# Minibinder mutants against an Ixodes putative ML domain protein

The target is a putative ML domain protein from Ixodes.

Target sequence: MNASLVFVVLLATVCAAQQEIKLRKCKDFGDHQLLKSLMITPCDSDPCTFERGESYNATFMAESPEDIEDMHVKLGVQSHTDSFKINMATWDSCHFVDVPCTVKAGETFRGNVKVPIHKAFSAGKLTVRIEVGPMMKKFACGEFDIVEL

Starting binder: MSPSERAAARRELRELQAELEFEKRLLAAIRAGGGGSPSDKVMIAFLQRKIAIVQRLIDRVKRMLQ

A model of the two together, with the target as the first chain:
Amino acid sequence: MNASLVFVVLLATVCAAQQEIKLRKCKDFGDHQLLKSLMITPCDSDPCTFERGESYNATFMAESPEDIEDMHVKLGVQSHTDSFKINMATWDSCHFVDVPCTVKAGETFRGNVKVPIHKAFSAGKLTVRIEVGPMMKKFACGEFDIVEL
Amino acid sequence: MSPSERAAARRELRELQAELEFEKRLLAAIRAGGGGSPSDKVMIAFLQRKIAIVQRLIDRVKRMLQ
């Protein structure tokens, strides 16, 4: 009989691995702020490794330069192997994203976007862009790389 | 609307229209493949919602450009 049948149940919060992403300013985007922070969950590598058929959370922080009543989040993806840019999703804040519908000038706020990984991309390196702000006047942007399996 | 704002709106319209076309094609491809798996159902629901959002945004930008 193996004495290893004792299970230790820990009441500690089970955390999915999280990764704070090092963002770069968005190329060819115009004048903008960098996002204050971006966390990807799950992720335990740099760059993050994404699997097709899985979903990932992107939690960001930003500071609004003005009063905003209709905040949008836009994710863009460029495949390095497919040579074309695909916008993955555009959300308005009031219905589909954990981003406030209204934000006052100078307010730091948090948003969360959950993204299922599309089969449309080949395995390989992708560049992700996240844009935040009013539809016609995004004020914050960040780019980072990921690897899709 | 200033000339630079009009140019930004036209650029946004082109990008939204491209997103819409991509999402419609992906939705159609998933349905053509059966669309019945749990992960297919998640993606179908996601794409249906995204198509509705993007269509509203396209309509809004078109009105701004009139």

The structures and binding effects described here may be plausible, but all are computed and none is measured.

## Helix 1 beside the target's K74 and M136

The first mutant carries E15K in helix 1 of the binder, where the glutamate forms a salt bridge with the target's K74. It underperforms the starting design by a wide margin in silico. No reliable bound arrangement emerges, probably because reversing the charge turns an attraction to K74 into a repulsion.

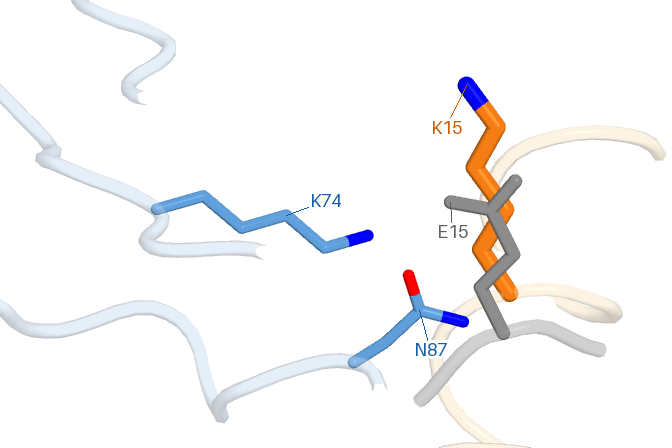
E15K beside the target's K74 and N87, with the old side chain in gray, the new one in orange and target residues in blue. Each close-up shows one of several predicted models, with close polar atoms joined by dashes; some don't hold up in repeat predictions, and the text doesn't count them.

A9Q lengthens a helix 1 alanine that only grazes the target's M136. This mutant underperforms the start, still the running best, and its placement is uncertain. A long polar side chain may be a poor neighbor for methionine, though so faint a contact explains little.

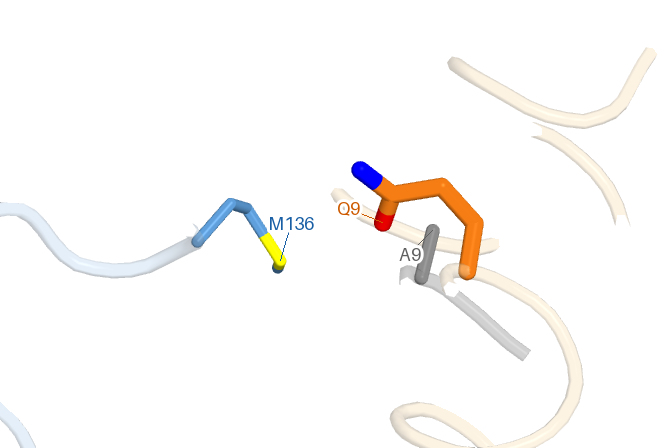
A9Q near the target's M136.

## The patch around the target's P116 and H118

In helix 2 of the binder, M43Q replaces a methionine that rests against the target's P116 and H118. In silico it underperforms the running best, with no dependable binding mode. Glutamine is about as long as methionine, so its polarity is the likelier problem against these rings.

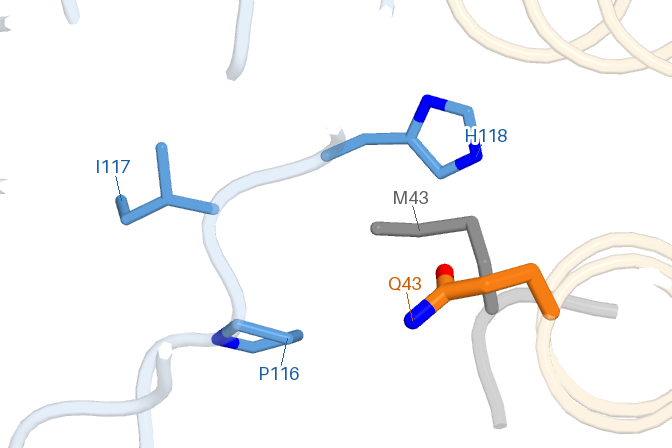
M43Q with the target's P116, I117 and H118.

One turn along, the binder's F46 lies against the target's W91 and P116, and the next mutation is F46L. The mutant heavily underperforms the running best and cannot be placed with confidence. Leucine is still hydrophobic, which suggests that the size or flat aromatic face of phenylalanine matters beside tryptophan and proline.

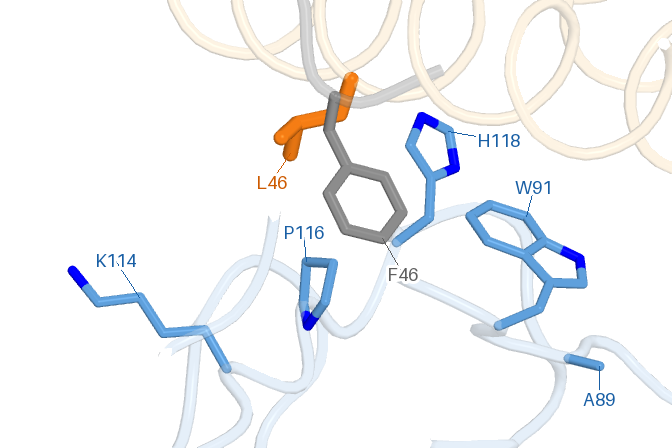
F46L among the target's A89, W91, K114, P116 and H118.

L26F makes the opposite exchange in helix 1, at a leucine touching the target's H118. It underperforms in silico, and its position on the target is unresolved. The larger, stiffer ring may not fit where leucine does.

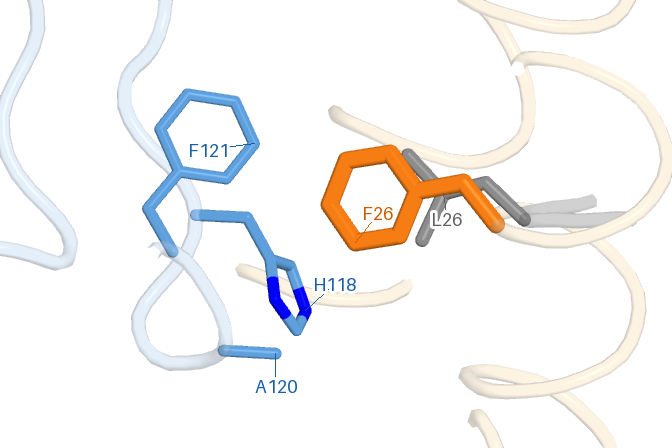
L26F beside the target's H118, A120 and F121.

## Charged side chains facing the target's K74, D92 and F96

E15N puts a neutral amide in place of the binder glutamate paired with the target's K74. This mutant underperforms the running best, though less severely than E15K, and also lacks a trustworthy pose. Together they suggest that losing the salt bridge is costly and that a like charge adds to the cost.

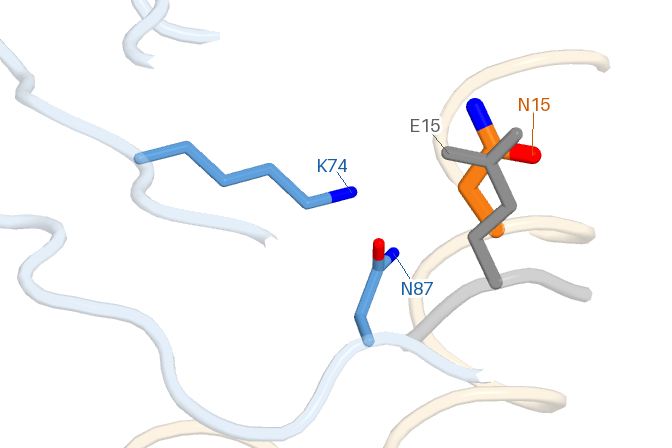
E15N near the target's K74 and N87.

R56K keeps the positive charge at a helix 2 position that forms a salt bridge with the target's D92. In silico, lysine underperforms arginine, and the modelled complex is uncertain. Arginine's longer reach and broad guanidinium group may suit this spot in ways that charge alone does not.

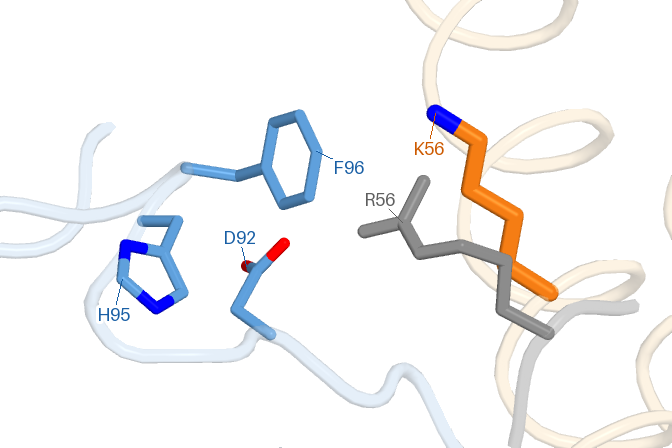
R56K with the target's D92, H95 and F96.

R49Q removes the charge from a helix 2 side chain that leans on the target's F96. The mutant outperforms the start by a wide margin in silico and becomes the running best. Q49 still touches F96, while contacts shift elsewhere. The binder's I30 replaces L26 against the target's H118, its V42 meets P116, and its M43 reaches I117. The binder's K50 loses a hydrogen bond to the backbone of target T90, and its R56 loses the salt bridge to D92. A shorter, neutral residue may let the helices settle better, but these mixed changes do not clearly explain the gain.

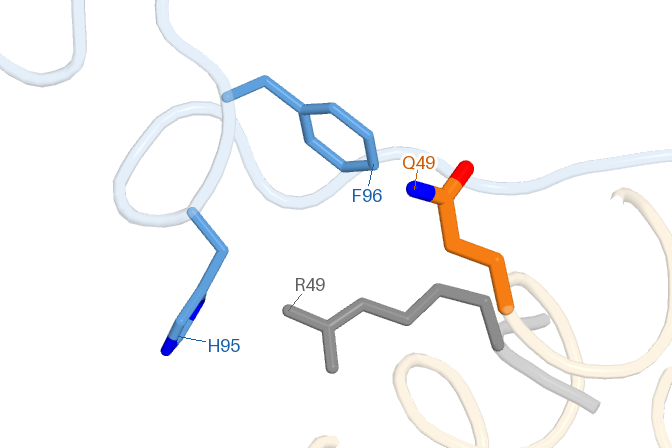
R49Q beside the target's H95 and F96.

## The strand around the target's T90

With R49Q carried forward, E19K alters a helix 1 glutamate that sits against the target's N87, A89 and T90 and hydrogen bonds to T90, including its backbone. It greatly underperforms the running best, and no convincing pose is found. Lysine cannot accept hydrogen bonds as a carboxylate does, which probably costs the binder its hold on this strand.

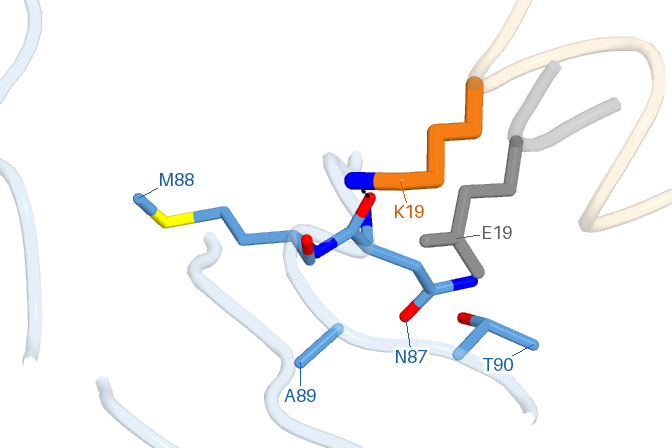
E19K against the target's N87, M88, A89 and T90.

I53H changes a helix 2 isoleucine that, in the running best, just brushes the target's T90 and D92. In silico this mutant underperforms by a large margin. Yet H53 contacts the target's W91, D92 and F96 and hydrogen bonds to the D92 backbone, and the binder's K50 regains its bond to T90. The binder's V42 and R56 lose touch with the target's P116 and H95, respectively. Burying a polar ring may cost more than the added contacts return.

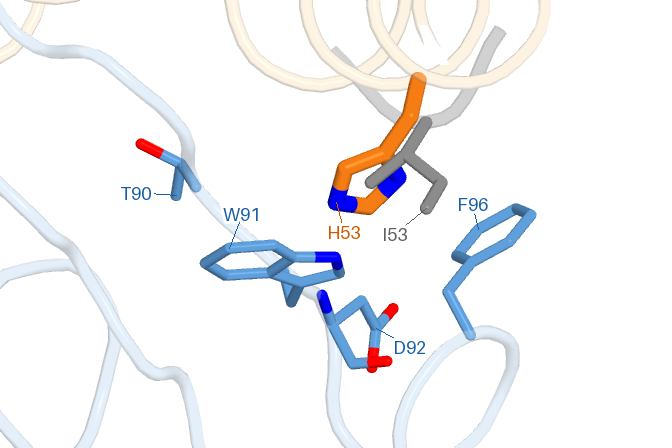
I53H among the target's T90, W91, D92 and F96.

E19R tries arginine in place of the binder glutamate that hydrogen bonds to the target's T90. Like E19K, it badly underperforms the running best and has no well-defined position on the target. Arginine is a good hydrogen bond donor, so the result hints that this site needs an acceptor.

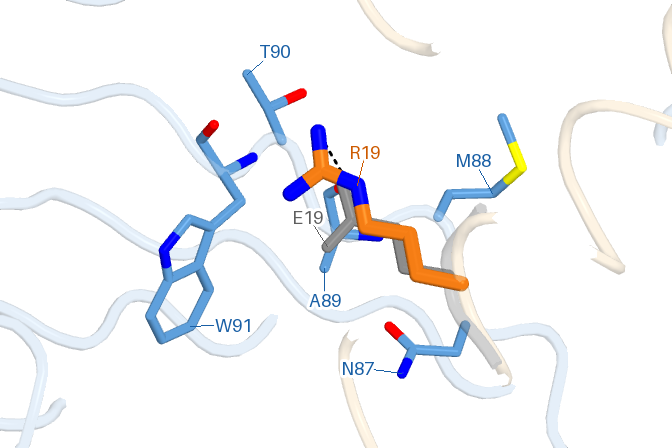
E19R along the target's strand from N87 to W91.

L16M swaps one hydrophobic residue for another in helix 1, where the leucine makes only glancing contact with the target's T90. The mutant underperforms sharply in silico. M16 skims the target's M135 instead, and the binder's E12, V42 and R56 lose their respective contacts with M135, P116 and H95. Leucine may help hold the binder's helices in register, but the contacts do not account for so large a drop.

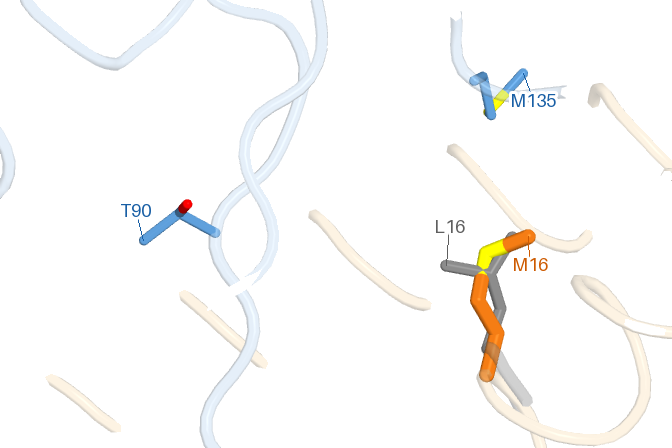
L16M with the target's T90 and M135.

E19L makes the binder's hydrogen bonding partner for target T90 nonpolar. It underperforms the running best, although by less than either positive replacement. L19 lies against the target's N87 and M88, with no bonds to T90. The binder's L26 regains contact with H118 and its D40 pairs with K119, while its M43 leaves I117. All three replacements lack an acceptor, and leucine probably does least harm because it brings no positive charge.

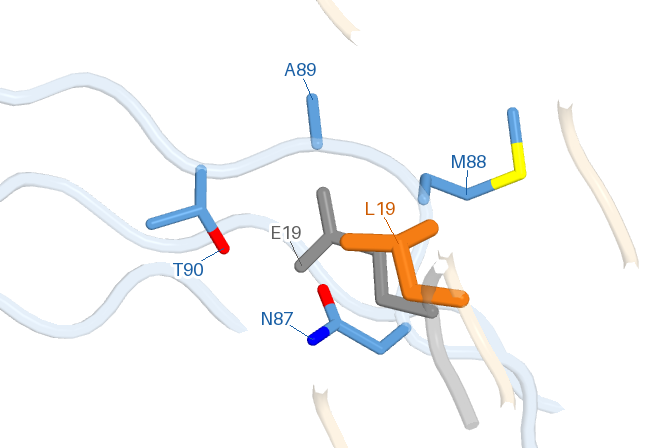
L19 and the original glutamate of E19L beside the target's N87, M88, A89 and T90.

## Helix 2 from the target's M135 to P116

L57A trims a binder leucine nestled against the target's H72, D92 and M135. In silico it underperforms the running best by a long way, leaving the binding mode in doubt. Alanine is probably too small to fill the space between these residues.

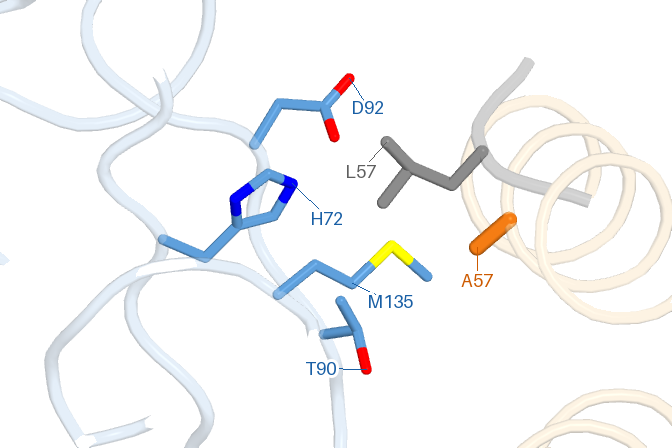
L57A with the target's H72, T90, D92 and M135.

K50Q neutralizes a binder lysine that lies against the target's A89 and W91. This mutant outperforms the running best in silico and takes its place. Q50 keeps the A89 contact, gives up W91 and hydrogen bonds to the backbone of T90. The binder's L26 returns to the target's H118 and its R56 again pairs with D92, while its E19 and V42 lose packing against T90 and P116, respectively. A neutral amide can likely bond to the strand without the cost of partly burying a charge.

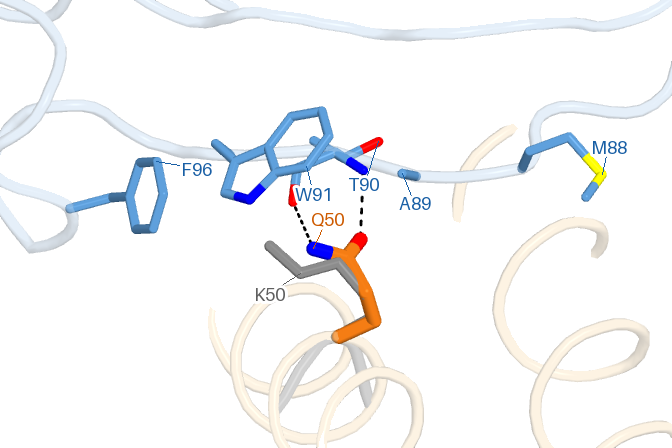
K50Q beside the target's M88, A89, T90, W91 and F96.

On top of R49Q and K50Q, M43L changes the binder methionine that now touches the target's P116, I117 and H118. The mutant performs on a par with the running best in silico and is not carried forward. L43 keeps P116 and H118 but does not reach I117. Taken with M43Q, this suggests that nonpolar character matters more here than exact shape.

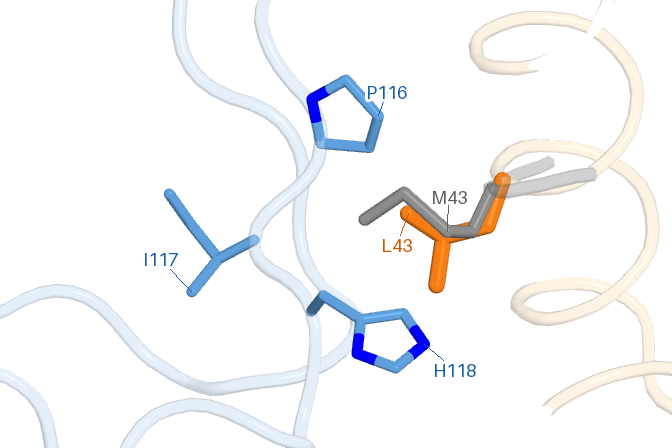
M43L against the target's P116, I117 and H118.

## The whole interface

The best design overall combines R49Q and K50Q. It far outperforms the start in silico, and its interface is predicted with confidence.

Final binder: MSPSERAAARRELRELQAELEFEKRLLAAIRAGGGGSPSDKVMIAFLQQQIAIVQRLIDRVKRMLQ

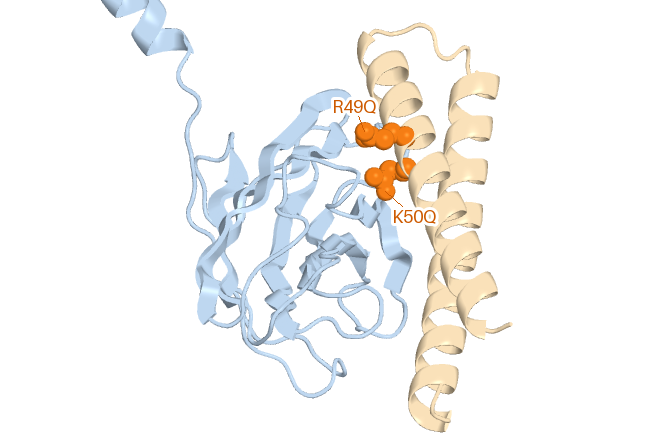
The final complex, with the target in pale blue, the binder in pale orange and the side chains that differ from the start as orange spheres.

The predictions favor polar partners for the target's strand around T90: a glutamate at binder position 19 and a neutral glutamine at 50. They also prefer glutamine to arginine at 49, although it makes no clear contact in the final model. Nearby, glutamate at 15 pairs with the target's K74, and arginine at 56 with D92. The binder's E12, D40 and R60 form modelled salt bridges to K74, K119 and D70, respectively, but are not tested by mutation.

For packing, the predictions favor phenylalanine at binder position 46 against the target's W91 and P116, leucine at 57 against H72 and M135, and methionine or leucine at 43 against P116 and H118. The binder's A9, L16, L26 and I53 each do better than the one alternative tried, even where their contacts are light.

The changes predicted to weaken binding include positive charge or loss of the carboxylate at binder positions 15 and 19, lysine at 56, smaller side chains at 46 and 57, polar ones at 9, 43 and 53, methionine at 16 and phenylalanine at 26.